The target is an ABM domain-containing protein from Acidothermus, possibly a single domain of it.

Target sequence: MWEARIHRGQLDEFCVWVRDAAWPQYRAAPGFCGGELYRSDEQSRAVVVSRWTDADALADGNNWFDLGAERFCAGDAKAWEFTVVPVE

The binder is a nanobody, which starts as: QVQLQESGGGLVQAGGSLRLSCAASGRSFSIYAMGWFRQAPGKEREFVAAVSRIGGTTYNADSVKGRFTISRDNAKNTVSLQMNSLKPEDTAVYYCAADVKNLDTGEIYLYWGQGTQVTVSS

The site combines an acidic helical stretch of the target, Asp56 to Glu70, with a loop and strand from Asp76 to Glu81. Numbering is sequential along each chain and follows no antibody scheme. All structures and binding effects here are computed, not measured. Each round edits the best nanobody so far, called the parent.

## Round 1

Problem: Do glycine 35 to serine and glycine 106 to leucine together weaken predicted binding?

Solution: Yes, greatly. In the parent, Gly35 in CDR1 grazes target Leu67, and Gly106 in CDR3 shares a backbone hydrogen bond with target Ala79. The variant cannot be placed reliably on the target, and neither edit can be blamed alone.

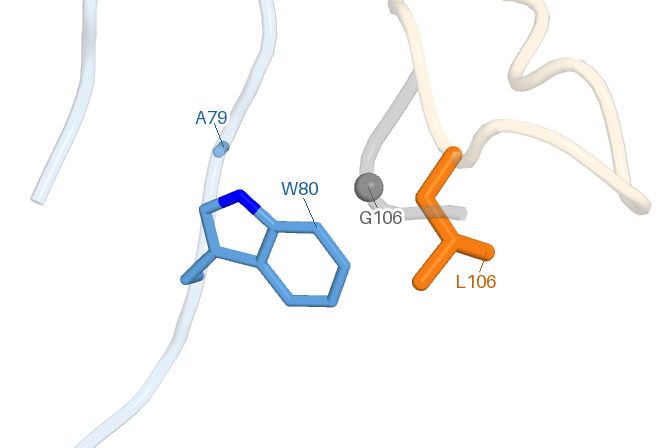
Glycine 106 to leucine, laid onto the parent's pose near target Ala79 and Trp80, with the old residue gray, the new orange and the target's blue. Only one of the repeated predictions is pictured each time, with dashes for its possible hydrogen bonds; some don't hold up in repeat predictions, and the text doesn't count them.

## Round 2

Problem: True or false: leucine 110 to aspartate strengthens predicted binding?

Solution: False; modelled binding gets weaker. Leu110 in CDR3 rests against target Glu70. Aspartate keeps that contact but brings two negative charges together, so repulsion is a likely cause. Binder Lys101 also trades its salt bridge with target Asp66 for one with target Glu81.

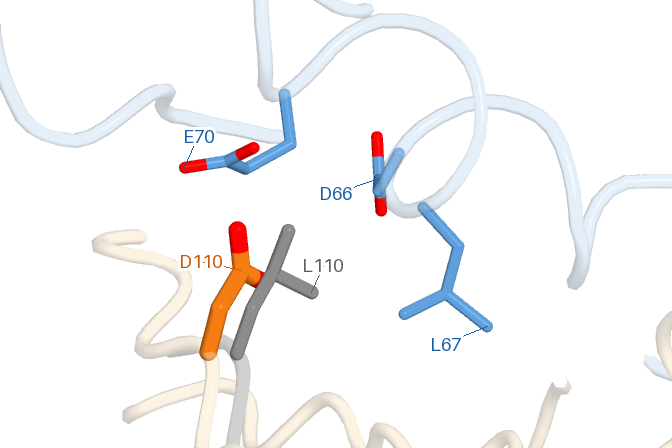
Leucine 110 to aspartate, with target Asp66, Leu67 and Glu70.

## Round 3

Problem: Does the tyrosine 109 to tryptophan variant improve predicted binding?

Solution: No, it is a regression. Neither ring makes lasting target contact from this CDR3 position. Binder Tyr59 loses a hydrogen bond to the backbone of target Asp60, but local contacts offer no explanation.

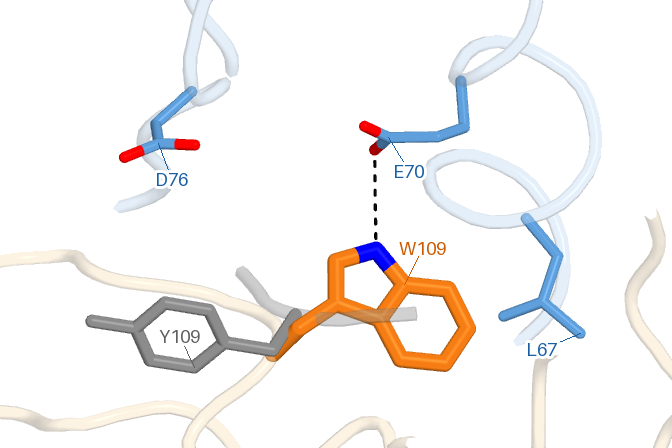
Tyrosine 109 to tryptophan, with target Leu67, Glu70 and Asp76.

## Round 4

Problem: Does isoleucine 108 to valine weaken computed binding?

Solution: Yes, it does. Either residue in this CDR3 position touches target Asp66, Ala77, Lys78 and Ala79 and pairs with the Ala77 backbone. Valine is one carbon smaller and may fill the space less snugly.

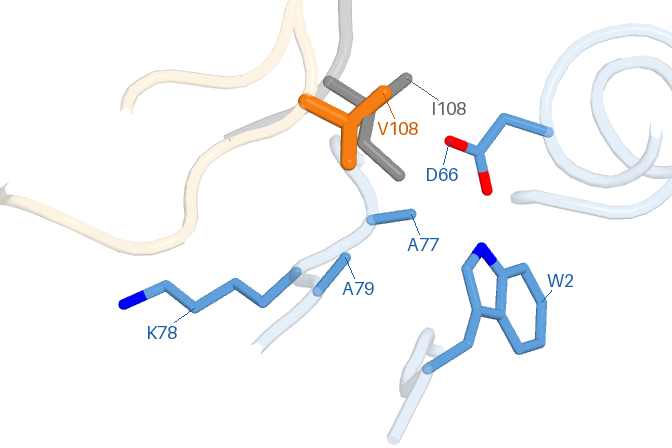
Isoleucine 108 to valine, with target Trp2, Asp66 and Ala77 to Ala79.

## Round 5

Problem: True or false: lysine 101 to threonine strengthens modelled binding?

Solution: False; it is predicted to weaken. Lys101 in CDR3 forms a salt bridge with target Asp66. Short, neutral threonine hardly reaches that acid, and the lost charge pair probably accounts for the decline.

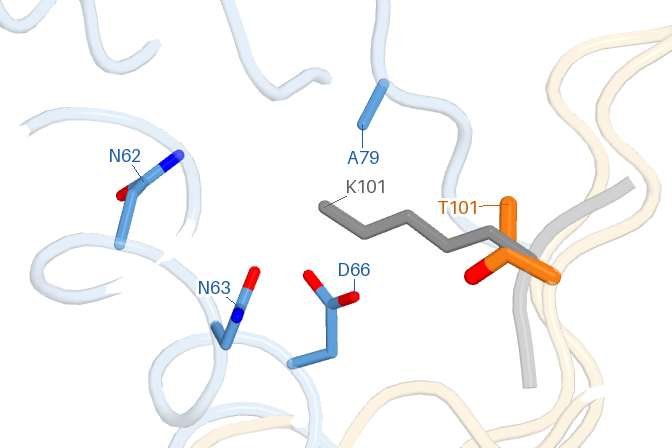
Lysine 101 to threonine, with target Asn62, Asn63, Asp66 and Ala79.

## Round 6

Problem: Is aspartate 99 to arginine with tyrosine 109 to threonine an improvement in predicted binding?

Solution: Yes, and both CDR3 edits carry forward. Binder Asp99 sits near the like charge of target Asp66, whereas arginine forms a salt bridge with it and leans on target Asn63. Binder Thr109 meets target Lys78, where tyrosine has no stable contact.

The nanobody also shifts. Its Tyr32 and Ile54 gain hydrogen bonds to target Glu81 and Asp60 respectively, while its Tyr59 loses hydrogen bonds to the target backbone and its Lys101 loses the Asp66 bridge. Turning repulsion into attraction plausibly helps, though this round cannot separate the edits.

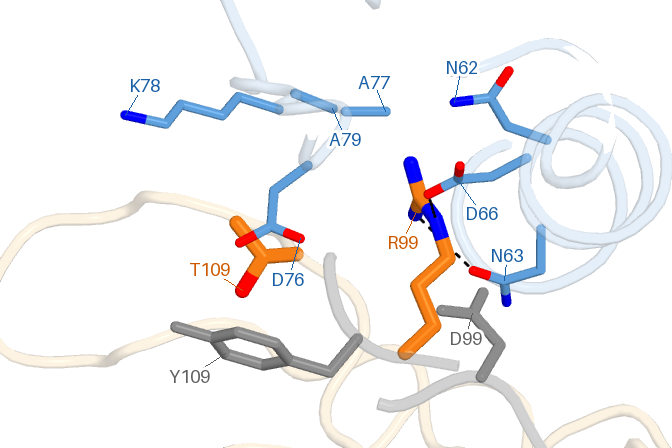
Aspartate 99 to arginine and tyrosine 109 to threonine, with target residues including Asn63, Asp66 and Lys78.

## Round 7

Problem: Does alanine 33 to glutamine weaken predicted binding?

Solution: Yes, sharply. Ala33 in CDR1 lies against target Asn63. Glutamine adds a hydrogen bond to that residue's backbone, but the nanobody moves. Despite new contacts with target Ala79, binder Tyr32 and Ile54 lose their recently gained hydrogen bonds, and binder Glu107 nears the like charge of target Asp76. The longer side chain may not fit the parent's pose.

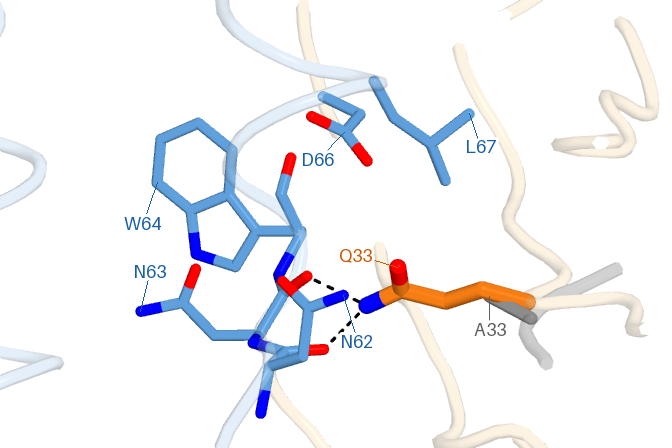
Alanine 33 to glutamine, with target Asn62, Asn63, Trp64, Asp66 and Leu67.

## Round 8

Problem: True or false: glycine 55 to phenylalanine strengthens computed binding?

Solution: True, and the edit joins the parent. Gly55 in CDR2 only brushes target Asp60. Phenylalanine lies against target Asp56 and Asp60, and a backbone hydrogen bond forms with the latter. Binder Arg99 also gains contact with target Asn62. The ring probably helps by covering helix surface that glycine leaves open.

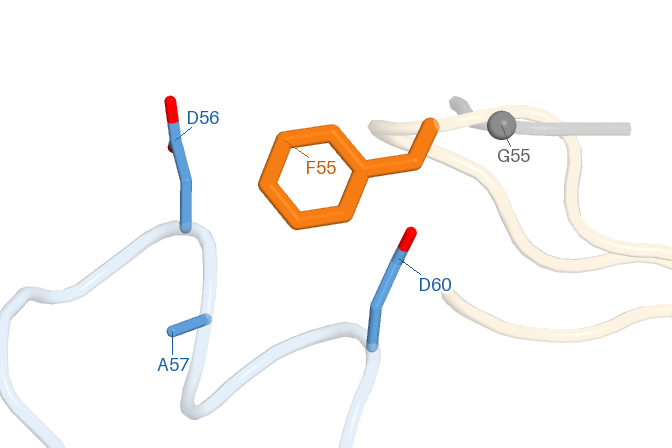
Glycine 55 to phenylalanine, with target Asp56, Ala57 and Asp60.

## Round 9

Problem: Does the tyrosine 32 to valine variant improve modelled binding?

Solution: No, it is a large regression. Tyr32 in CDR1 touches target Ala59 and Glu81 and hydrogen bonds to the glutamate. With valine, no dependable pose emerges, suggesting that tyrosine's reach and hydroxyl help anchor the nanobody.

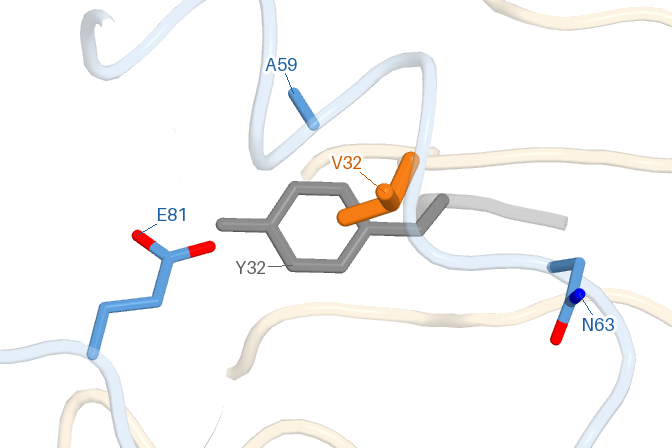
Tyrosine 32 to valine, with target Ala59, Asn63 and Glu81.

## Round 10

Problem: Do serine 28 to asparagine and arginine 99 to aspartate weaken predicted binding?

Solution: Yes, they do. Position 28 in CDR1 has no persistent target contact either way. Binder Arg99 bridges to target Asp66 and hydrogen bonds to target Asn63 and the Ala59 backbone. Aspartate gives up these bonds and again opposes Asp66, making it the likelier cause, though it is not tested alone.

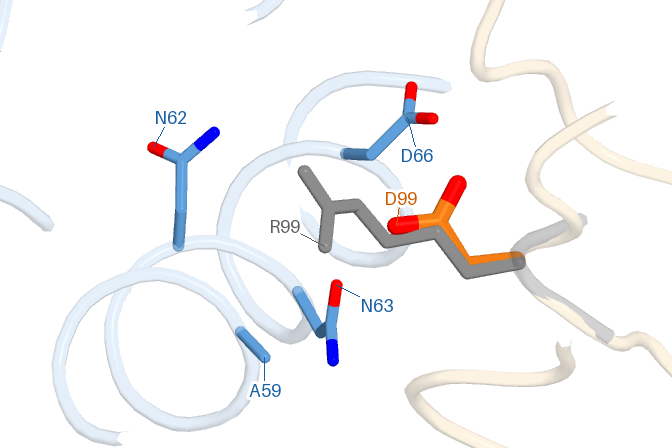
Arginine 99 to aspartate, with target Ala59, Asn62, Asn63 and Asp66.

## Round 11

Problem: True or false: tyrosine 59 to methionine strengthens predicted binding?

Solution: False; it is essentially unchanged, and the parent keeps tyrosine. Either side chain in this CDR2 position rests on target Trp64, which binder Thr57 also touches in the variant. Methionine's nonpolar surface seems an adequate substitute for the ring.

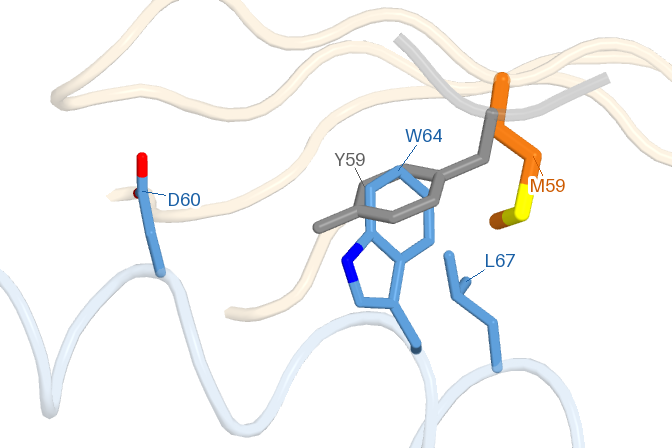
Tyrosine 59 to methionine, with target Asp60, Trp64 and Leu67.

## Round 12

Problem: Is threonine 105 to valine an improvement in computed binding?

Solution: No; it is neither better nor worse, so threonine stays. Both residues merely skim target Trp80 from CDR3, so exchanging a hydroxyl for a methyl group probably matters little.

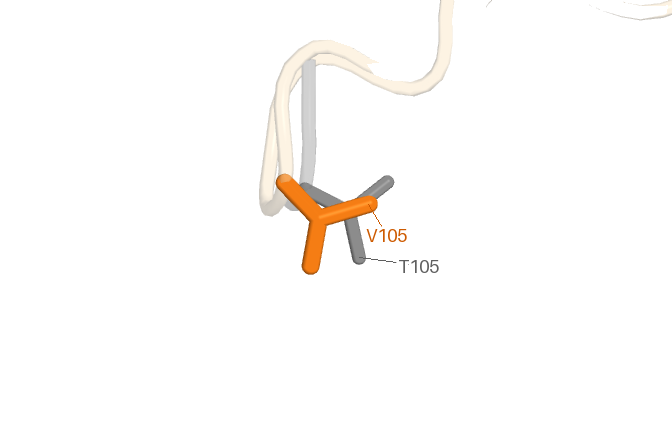
Threonine 105 to valine, with no target residue close enough to draw.

## Round 13

Problem: Does alanine 50 to asparagine weaken modelled binding?

Solution: Yes, it does. Ala50 in CDR2 lightly touches target Leu67, while asparagine grazes target Asn63 and Trp64. The amide gains no hydrogen bond to the target, so the cost may come from enclosing a polar group without a partner.

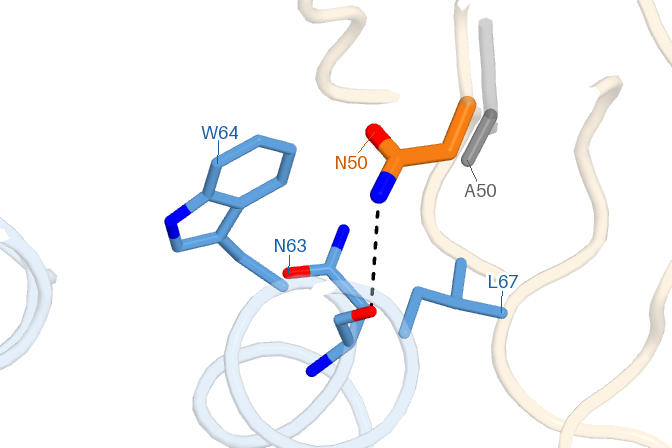
Alanine 50 to asparagine, with target Asn63, Trp64 and Leu67.

## Round 14

Problem: True or false: isoleucine 108 to phenylalanine strengthens predicted binding?

Solution: False; it becomes far weaker. Both residues touch target Ala79 and Glu81 and pair with the Ala79 backbone. Elsewhere, however, binder Tyr32 loses its hydrogen bond to target Glu81, binder Arg45 its salt bridge with target Glu70, and binder Arg99 its contact with target Asn62. Together with the valine result, this suggests a space sized for isoleucine.

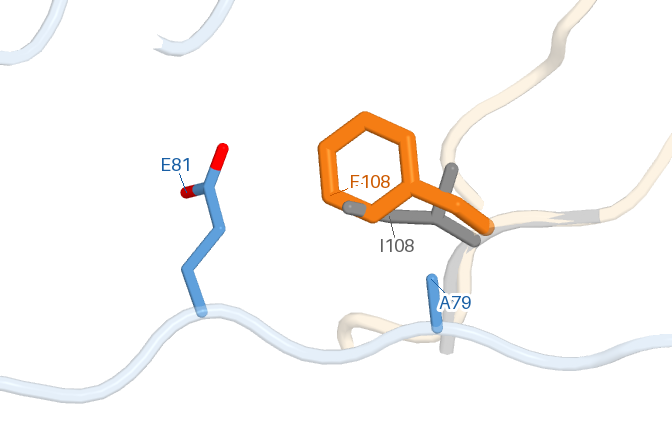
Isoleucine 108 to phenylalanine, with target Ala79 and Glu81.

## Round 15

Problem: Does the arginine 53 to tryptophan variant improve predicted binding?

Solution: Yes, and it becomes the parent. Arg53 in CDR2 makes a backbone hydrogen bond to target Asp60, which tryptophan scarcely contacts. Binder Ser52 and Ile54 also each lose an interaction with that acid. In exchange, binder Tyr32 gains a backbone hydrogen bond to target Asn63, and binder Thr109 leaves target Lys78 to bond with the backbone of target Ala77. The benefit therefore appears indirect, perhaps from the interface settling differently.

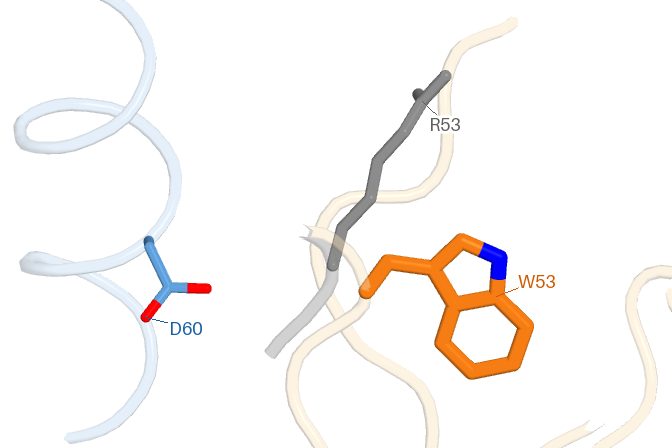
Arginine 53 to tryptophan, with target Asp60.

## Round 16

Problem: Do tyrosine 32 to tryptophan and phenylalanine 55 to asparagine weaken computed binding?

Solution: Yes, severely. Binder Trp32 adds contact with target Leu58 but lacks tyrosine's hydrogen bond to target Glu81. Binder Asn55 hydrogen bonds to target Asp60 but loses the ring's packing there and at Asp56. Binder Arg99 also loses its hydrogen bonds to target Ala59 and Asn63. Either edit, or both, could be responsible.

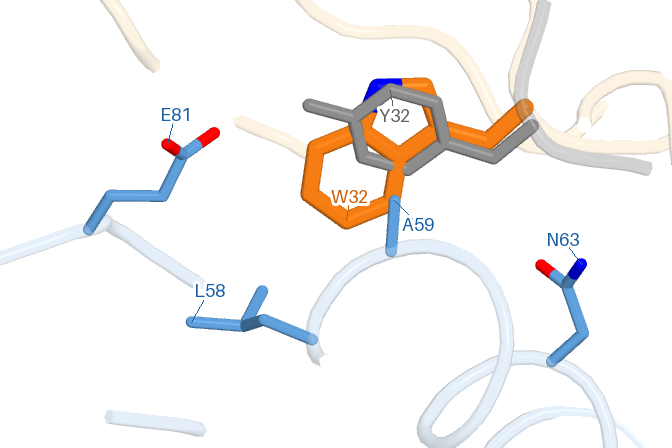
Tyrosine 32 to tryptophan, with target Leu58, Ala59, Asn63 and Glu81.

## Round 17

Problem: True or false: tyrosine 32 to glycine with phenylalanine 55 to valine strengthens predicted binding?

Solution: False; it falls steeply. The edits remove one ring from target Ala59 and Glu81 and another from target Asp56 and Asp60, and the variant finds no trustworthy placement. Lost aromatic packing is a plausible cause, but each edit's share is unknown.

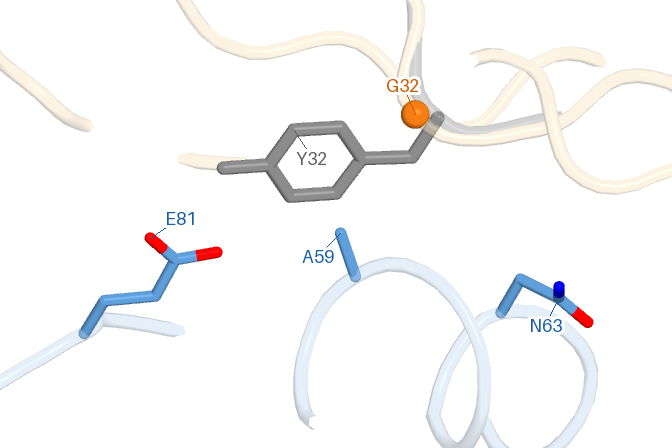
Tyrosine 32 to glycine, with target Ala59, Asn63 and Glu81.

## Round 18

Problem: Is phenylalanine 55 to glutamine with glycine 106 to isoleucine an improvement in modelled binding?

Solution: No, it is a major regression. Binder Gln55 still touches target Asp60 but loses the backbone hydrogen bond and the contact with target Asp56. Binder Ile106, like glycine, only brushes target Ala79 and Trp80, and binder Thr109 loses its bond to target Ala77. The contacts point toward position 55 without clearing position 106.

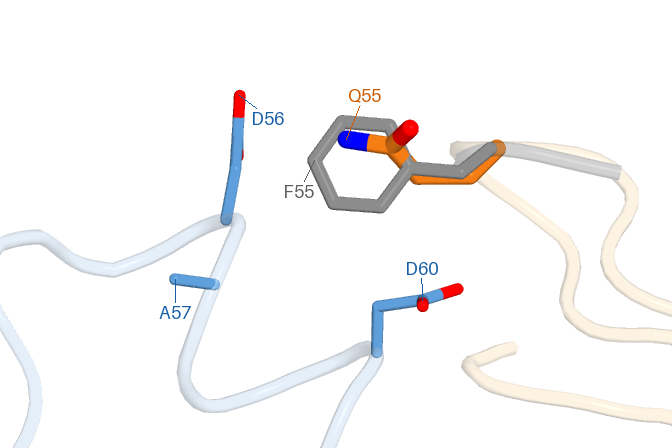
Phenylalanine 55 to glutamine, with target Asp56, Ala57 and Asp60.

## Round 19

Problem: Do threonine 105 to glutamate and glycine 106 to leucine weaken predicted binding?

Solution: No, it looks unaffected, and the parent stands. Binder Glu105 loses threonine's faint contact with target Trp80, while binder Leu106 stays as marginal to target Ala79 and Trp80 as glycine. This tolerance casts suspicion on the serine edit in round 1, although the parent and pose differ.

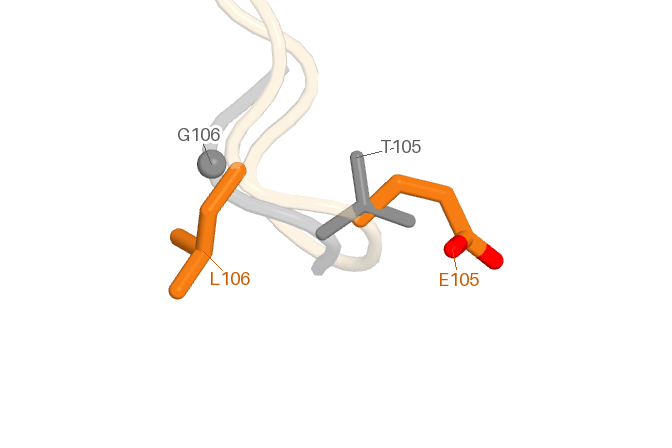
Threonine 105 to glutamate and glycine 106 to leucine, with no target residue close enough to draw.

## What this target wants

The best design comes from round 15 and is predicted to bind far better than the start. It carries arginine 53 to tryptophan, glycine 55 to phenylalanine, aspartate 99 to arginine and tyrosine 109 to threonine.

Final sequence: QVQLQESGGGLVQAGGSLRLSCAASGRSFSIYAMGWFRQAPGKEREFVAAVSWIFGTTYNADSVKGRFTISRDNAKNTVSLQMNSLKPEDTAVYYCAARVKNLDTGEITLYWGQGTQVTVSS

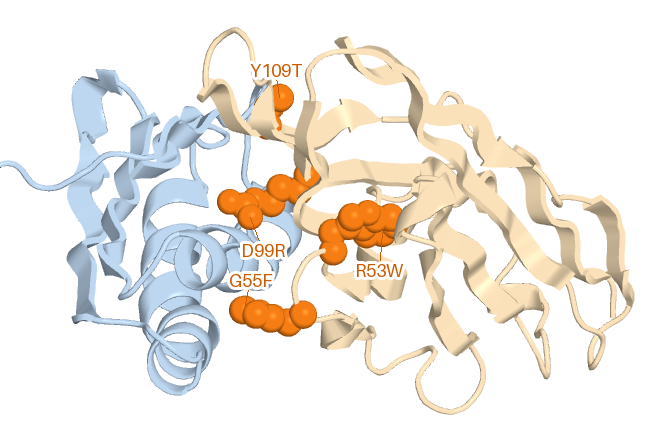
The final complex, with the target pale blue, the binder pale orange and side chains that differ from the start as orange spheres.

Along the target's helical stretch, the predictions favor positive charge and aromatic packing: binder Arg99 opposite target Asp66, binder Phe55 over target Asp56 and Asp60, and binder Tyr32 spanning from target Ala59 to Glu81 on the strand. Binder Trp53 is favored despite little direct contact. The framework contributes too, with its Phe37 and Phe47 covering target Leu67 and its Arg45 pairing with target Glu70.

Along the strand and loop, they favor isoleucine at binder position 108 over smaller valine or larger phenylalanine. Binder Thr109 bonds to the target backbone, and binder Lys101 and Glu107 form salt bridges with target Glu81 and Lys78 respectively. Binder positions 59, 105 and, in the final pose, 106 allow some variation.

The predictions argue against acids at binder positions 99 and 110, larger polar residues in place of the alanines at 33 and 50, and giving up the tyrosine at 32 or the phenylalanine at 55.